Side-chain swaps in a nanobody against a Clostridium acyl carrier-related protein

The target is a peptide maturation system acyl carrier-related protein from Clostridium, possibly just one domain of it.

Target sequence: MKDKKIIREKLLDILSNKYKRNIDKKENIWDLNLLGKAIRMEPSDLLCFFFDIEKQFNITISEEDIVKGKIKTVNTITEVIYKQCI

Starting nanobody, numbered sequentially along the chain: QVQLVESVGGLVQPGDSLRLSCAASGPEELLNRLAWFRQVPGKEREFVSHIFNVGITKYADSVEGRFTISRDSAKRTVYLQMNTLAPEDTAAYYCAALRKRTGDSSFLERVASWGQGTLVTVSS

In silico complex, binder last:
Amino acid sequence: MKDKKIIREKLLDILSNKYKRNIDKKENIWDLNLLGKAIRMEPSDLLCFFFDIEKQFNITISEEDIVKGKIKTVNTITEVIYKQCI
Amino acid sequence: QVQLVESVGGLVQPGDSLRLSCAASGPEELLNRLAWFRQVPGKEREFVSHIFNVGITKYADSVEGRFTISRDSAKRTVYLQMNTLAPEDTAAYYCAALRKRTGDSSFLERVASWGQGTLVTVSS
Repeated sequence: MKDKKIIREKLLDILSNKYKRNIDKKENIWDLNLLGKAIRMEPSDLLCFFFDIEKQFNITISEEDIVKGKIKTVNTITEVIYKQCI
Repeated sequence: QVQLVESVGGLVQPGDSLRLSCAASGPEELLNRLAWFRQVPGKEREFVSHIFNVGITKYADSVEGRFTISRDSAKRTVYLQMNTLAPEDTAAYYCAALRKRTGDSSFLERVASWGQGTLVTVSS
């Protein structure tokens, strides 16, 4: 779906430009935990990224999605954002 | 305060196309979600199309494939391209600015501001 591609590209731009994480645009990297070995974001960076997402996409991420650990990978975050955009 | 001004609608024949525009002014943070609704006299306003700032779009089933919503790069004008018009598309068309989604709120429930509306008539 082109809408999810738009969201993902914007996420990747934020990660690259602000958090200096130049994630390959291949699908297998996008399912990896942002805090994991491959990407190694600090927990404080992930928290800031969460607020950047809410601000830049003008959305409110649900408590349910946060509690269920959906703010974890590029792909799961894309799905969370998409749900709040429609 | 958001102000929304629709272009002049029109009278067209079945199968024709028509493009509506809506000029939006006001605080930028209130213009992220713009939409089109329509109303046939005696009926409730119904959702037609929605565009979210980053280019995410949504359409009512009755117009998907025939109508296209878009906006300019400055994001102060939203357009509705209406193709393959039929008599059932006859309605007053309204531009709207929407609040953020909360829970399972409908598009109609999220409207914060309405335009004055413009009439589109498709002859039978």

Nothing here has been measured; every structure and outcome is a computed prediction.

The F107L form of the binder is predicted to grip the target about as tightly as the starting design. Phe107, in CDR3, rests against the target's Ile86, while the smaller leucine finds no lasting partner. That contact appears to be worth little, and the starting design remains the current lead.

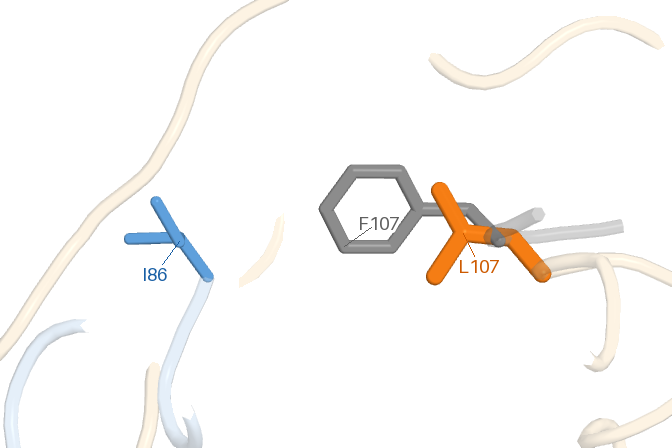
F107L beside the target's Ile86, with the old side chain in gray, the new one in orange and target residues in blue. The close-ups each come from a single predicted structure, whose polar contacts are dashed; the description keeps to bonds found in a majority of the models.

F107S, applied to this binder, yields roughly the same predicted affinity. Serine also gives up Ile86. Elsewhere, the binder's His50 gains a hydrogen bond to the backbone of target Cys85, while its Phe52 loses target Phe57. These changes may offset each other, and Phe107 stays.

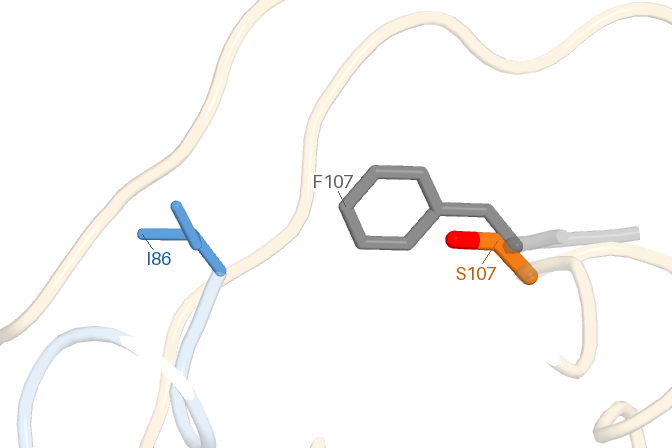
F107S and the target's Ile86.

The predicted effect of F52W on binding is favorable. In CDR2, Phe52 lies against the target's Phe57, Asn58 and Cys85. Tryptophan lets go of Asn58, reaches Ile59 and Ile81, and hydrogen bonds to the Phe57 backbone, which phenylalanine's ring cannot do. The binder's Lys100 also gains a hydrogen bond to target Thr60, and its Arg101 settles against target Ile86. The added contacts plausibly explain the gain, and this becomes the current lead.

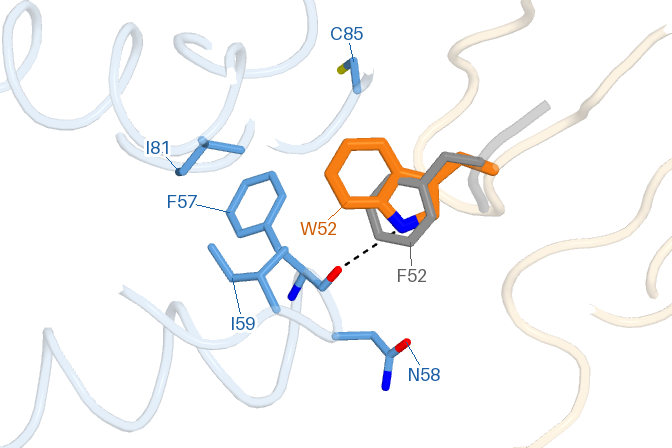
F52W among the target's Phe57, Asn58, Ile59, Ile81 and Cys85.

With V54I, modelled binding improves over the current lead. Valine and isoleucine at this CDR2 position touch the same target residues, Lys10 and Phe57. The extra carbon may fill the space between the lysine's aliphatic stem and the aromatic ring more snugly. Ile54 is carried forward.

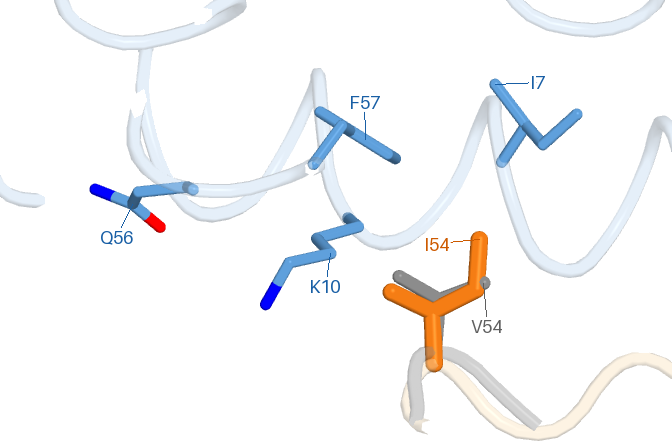
V54I near the target's Ile7, Lys10, Gln56 and Phe57.

It would seem that I54E leaves predicted affinity far lower. Glutamate forms a salt bridge with the target's Lys10 but abandons Phe57. The binder's Arg33 also loses a hydrogen bond to target Asn58, and Trp52 comes off target Ile59 and Gln84. New contacts with the target's Asp3, Tyr82 and Ile86 do not make up for it. Nonpolar packing probably matters more here than pairing charges, so Ile54 stays.

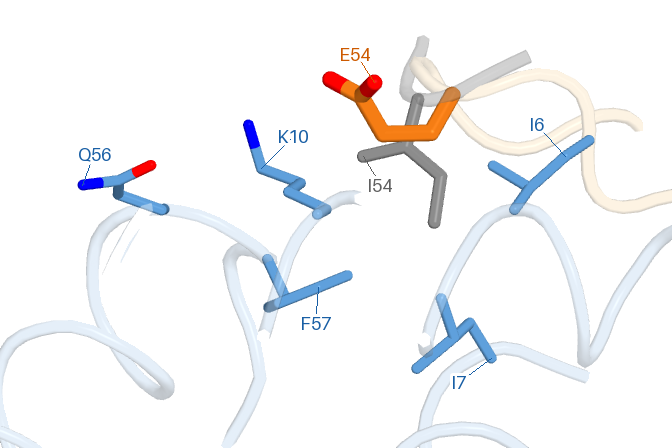
I54E near the target's Lys10 and Phe57.

By the model's reckoning, the N32Y+K58Y+K100Q variant is a weaker binder than the current lead. Tyr32, in CDR1, touches the target's Asn58 just as asparagine does. Tyr58, in CDR2, trades lysine's salt bridge with target Asp3 for contact with Ile86, while keeping Cys85. Gln100, in CDR3, leaves target Asn58, picks up Gln84 and hydrogen bonds to the Thr60 backbone. The binder's Arg33 loses a hydrogen bond to Asn58 too. Removing two positive charges may hurt, but no single swap can be blamed, and none is kept.

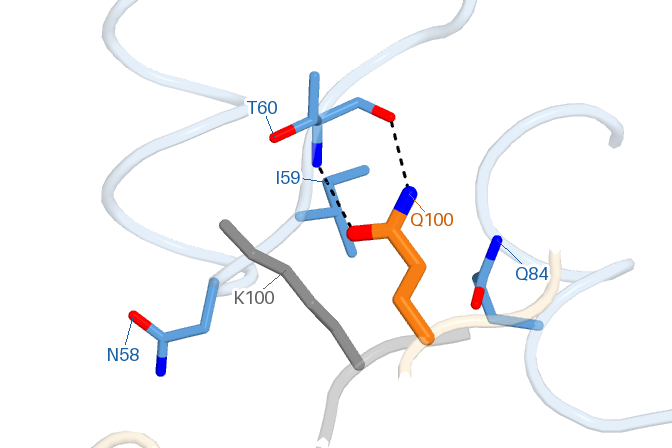
K100Q with the target's Asn58, Ile59, Thr60 and Gln84.

The R101Y form is expected to grip the target far less tightly, and the model finds no reliable placement for it. Arg101, in CDR3, hydrogen bonds to the backbone of the target's Lys83 and Ile86, and its own backbone bonds to Gln84. A long, positive side chain with several hydrogen-bond donors suits the exposed carbonyls at the end of a helix. Tyrosine probably cannot fill that role, and arginine stays.

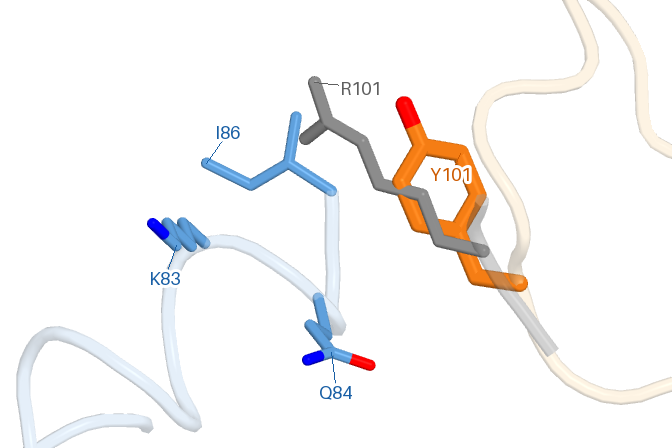
R101Y with the target's Lys83, Gln84 and Ile86.

G55M+K58Y+R110Y, applied to the current lead, yields a much looser binder in the prediction, with no trustworthy bound structure. In the lead, Gly55 of CDR2 only grazes the target's Ile6, Lys58 pairs with target Asp3, and Arg110 of CDR3 hydrogen bonds to the backbone of target Ile86. Crowding by methionine or loss of either polar contact could be responsible. All three swaps are dropped.

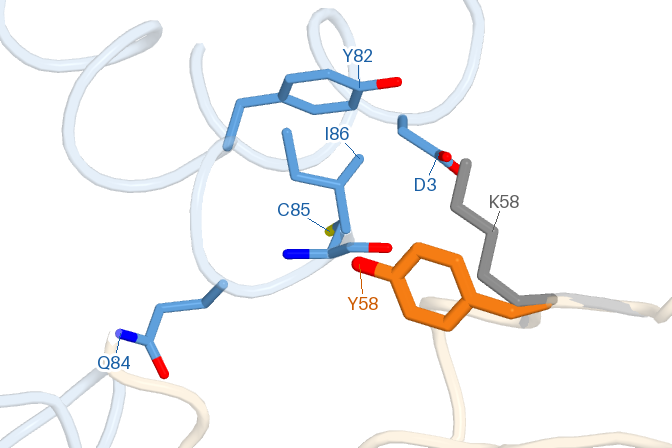
K58Y, laid onto the earlier design's pose, near the target's Asp3, Cys85 and Ile86.

The computed effect of N32L+K58I+S105A on binding is strongly detrimental. Leu32 still touches the target's Asn58, while Ala105 in CDR3 loses serine's faint contact with Ile86. Ile58 reaches target Ile86 but gives up Cys85 and the Asp3 salt bridge. The binder's Arg33, Trp52 and Ile56 also lose contacts. Every variant replacing Lys58 has fared poorly, but always alongside other swaps, so its role is uncertain. The current lead is unchanged.

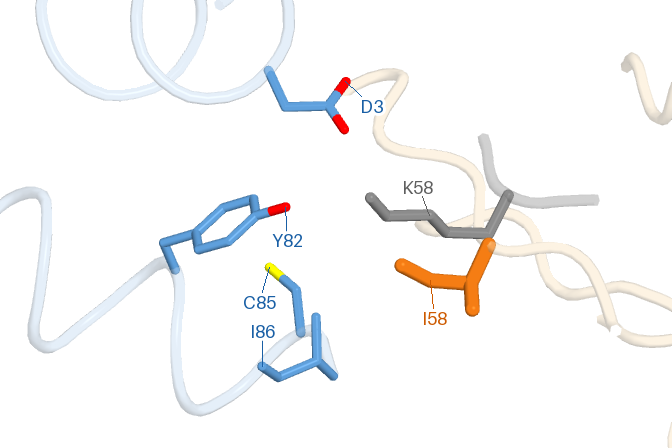
K58I with the target's Asp3, Tyr82, Cys85 and Ile86.

With K100S, predicted binding deteriorates sharply, and the model cannot settle on a complex. Lys100 lies along the target's Asn58 and Ile59 and hydrogen bonds to Thr60. Serine is probably too short to span this loop, whereas the longer glutamine still reaches it in the earlier combination. Lysine is retained.

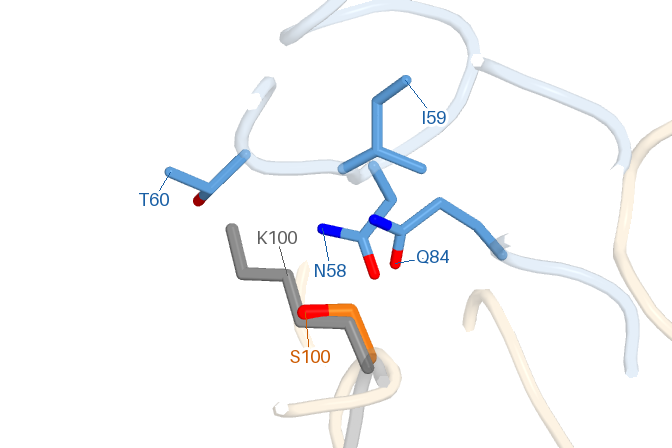
K100S by the target's Asn58, Ile59, Thr60 and Gln84.

It would seem that W52N leaves computed affinity far higher. Tryptophan covers the target's Phe57, Ile59, Ile81, Gln84 and Cys85, while asparagine only brushes Cys85, and the binder shifts on the target. Its His50 now meets target Ile86, Ile56 meets Tyr82, and the Thr57 backbone hydrogen bonds to Asp3. Lys100 loses its bond to target Thr60, and Arg101 its bond to Ile86.

The contacts at position 52 do not explain this result. Perhaps tryptophan beats phenylalanine within the original arrangement, while a small residue permits a better arrangement altogether. This variant becomes the current lead.

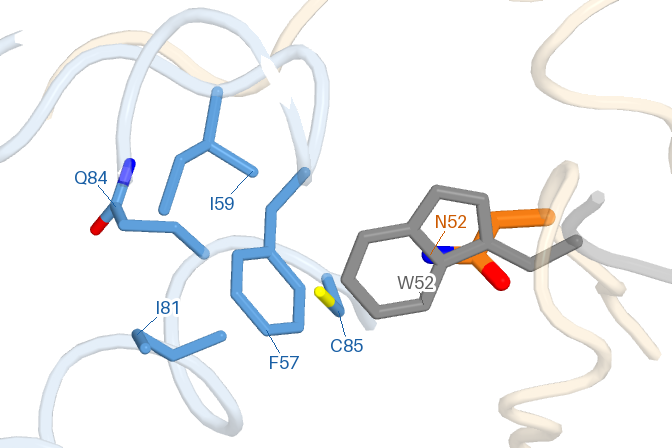
W52N with the target's Phe57, Ile59, Ile81, Gln84 and Cys85.

By the model's reckoning, the E109D variant is about as good a binder as the current lead. Neither side chain at this CDR3 position stays in touch with the target, and the charge is the same, so little change makes sense. The swap is not adopted here.

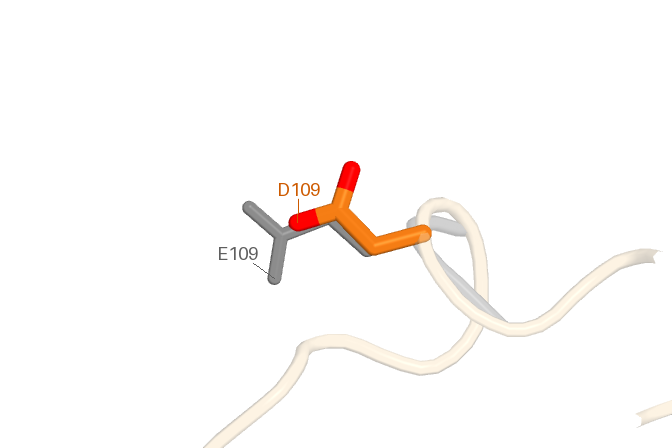
E109D, with no target residue close enough to be drawn.

The N53S+F107Y+E109D form is predicted to grip the target more tightly. In CDR2, Ser53 gives up asparagine's marginal contacts with the target's Phe57 and Asn58, while neighboring Ile54 regains contact with target Lys10. Tyr107 keeps the packing against target Ile86 and adds a hydrogen bond to its backbone, something a tyrosine hydroxyl is well suited to. Asp109 still has no partner. Since E109D is neutral alone, the other two swaps are the likelier contributors, though neither is isolated. All three enter the current lead.

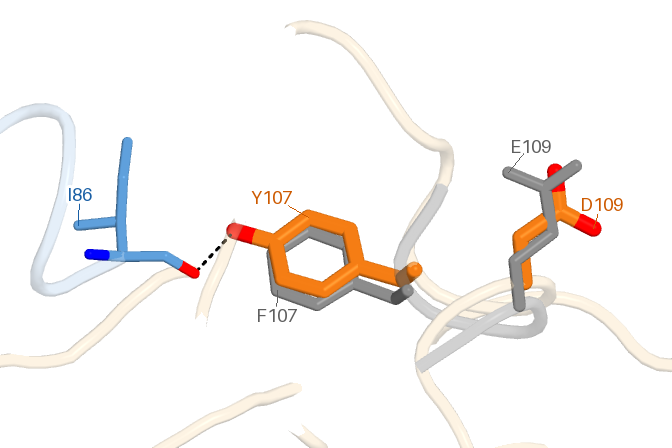
F107Y and E109D, shown with the target's Ile86.

R33Y+K100V+R101Q, applied to this lead, yields a far looser predicted binder with no dependable position on the target. Arg33, in CDR1, normally hydrogen bonds to both the side chain and backbone of target Asn58. Lys100 rests on the target's Asn58 and Ile59, and Arg101 bonds to its Lys83 and Gln84. Losing these long, positive residues together fits the earlier single swaps at 100 and 101, but leaves Arg33's share unknown. None is carried forward.

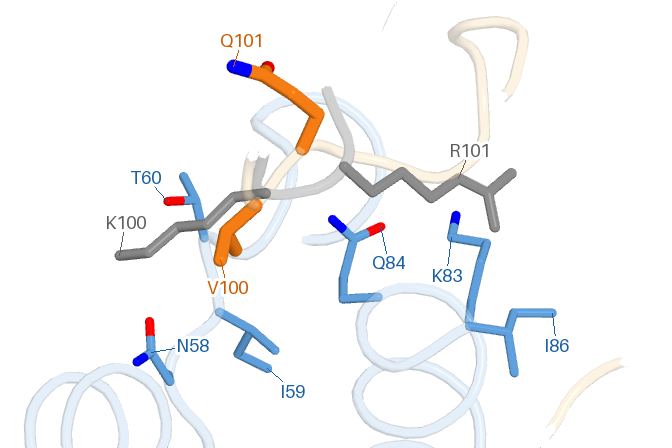
R101Q and K100V, laid onto the earlier design's pose, near the target's Asn58, Ile59, Lys83 and Gln84.

The modelled effect of I56Y on binding is strongly detrimental, and no convincing complex emerges. Ile56, in CDR2, nestles among the target's Asp3, Ile7, Tyr82 and Cys85, where two helices meet. A long, rigid aromatic side chain probably does not fit that space, so isoleucine stays.

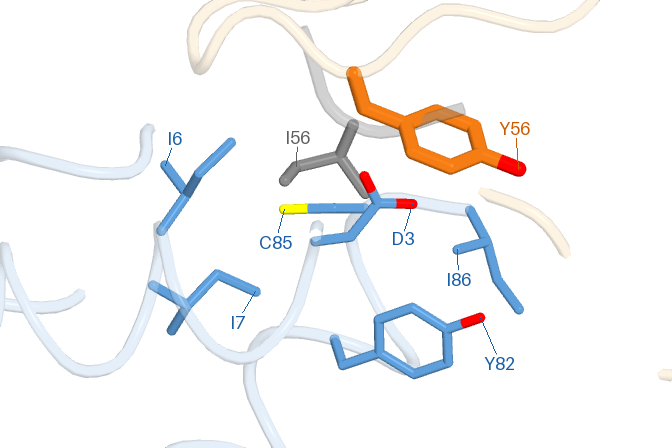
I56Y among the target's Asp3, Ile7, Tyr82 and Cys85.

With H50Y, predicted binding deteriorates versus the current lead. His50, in CDR2, touches the target's Ile86. Tyrosine keeps that contact, leans on Cys85 as well and hydrogen bonds to its backbone. These additions do not account for the decline, and histidine is kept.

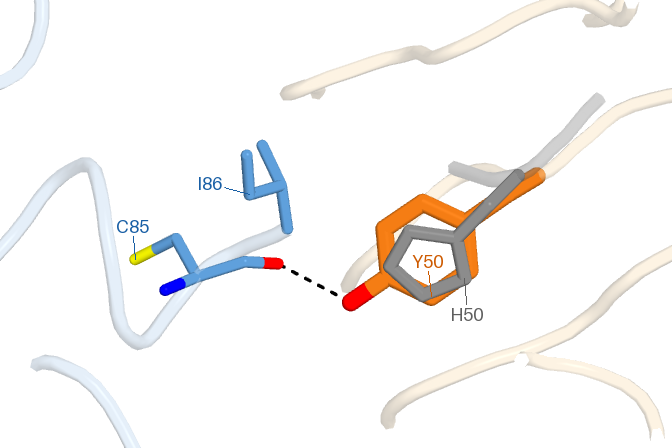
H50Y with the target's Cys85 and Ile86.

The best design overall is therefore the lead carrying F52N+N53S+V54I+F107Y+E109D relative to the start. It is predicted to bind far better than the starting nanobody, and the model is confident of its interface.

Final sequence: QVQLVESVGGLVQPGDSLRLSCAASGPEELLNRLAWFRQVPGKEREFVSHINSIGITKYADSVEGRFTISRDSAKRTVYLQMNTLAPEDTAAYYCAALRKRTGDSSYLDRVASWGQGTLVTVSS

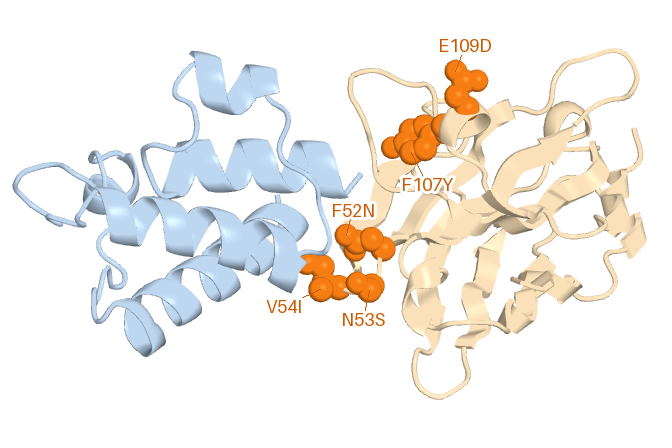
The whole final complex, with the target in pale blue, the binder in pale orange and side chains that differ from the start as orange spheres.

Against this target, the predictions favor compact, nonpolar side chains on its helices: binder Ile54 against Lys10 and Phe57, and binder Ile56 among Asp3, Ile7, Tyr82 and Cys85. They favor long, positive residues at its loop and helix end, with Arg33 and Lys100 at target Asn58 and Ile59, and Arg101 at target Lys83 and Gln84. The support is clearest for Lys100 and Arg101.

The binder's His50, Lys58, Tyr107 and Arg110 surround the target's terminal Ile86, the last two hydrogen bonding to its backbone, while the backbone of binder Thr57 holds target Asp3. At position 52, small, polar asparagine does best of the residues tried, apparently by letting the binder reseat.

The predictions argue against glutamate at 54, tyrosine at 50, 56 or 101, and a short side chain at 100. They also caution against judging a swap by its own contacts, since a new salt bridge or hydrogen bond can come with weaker modelled binding.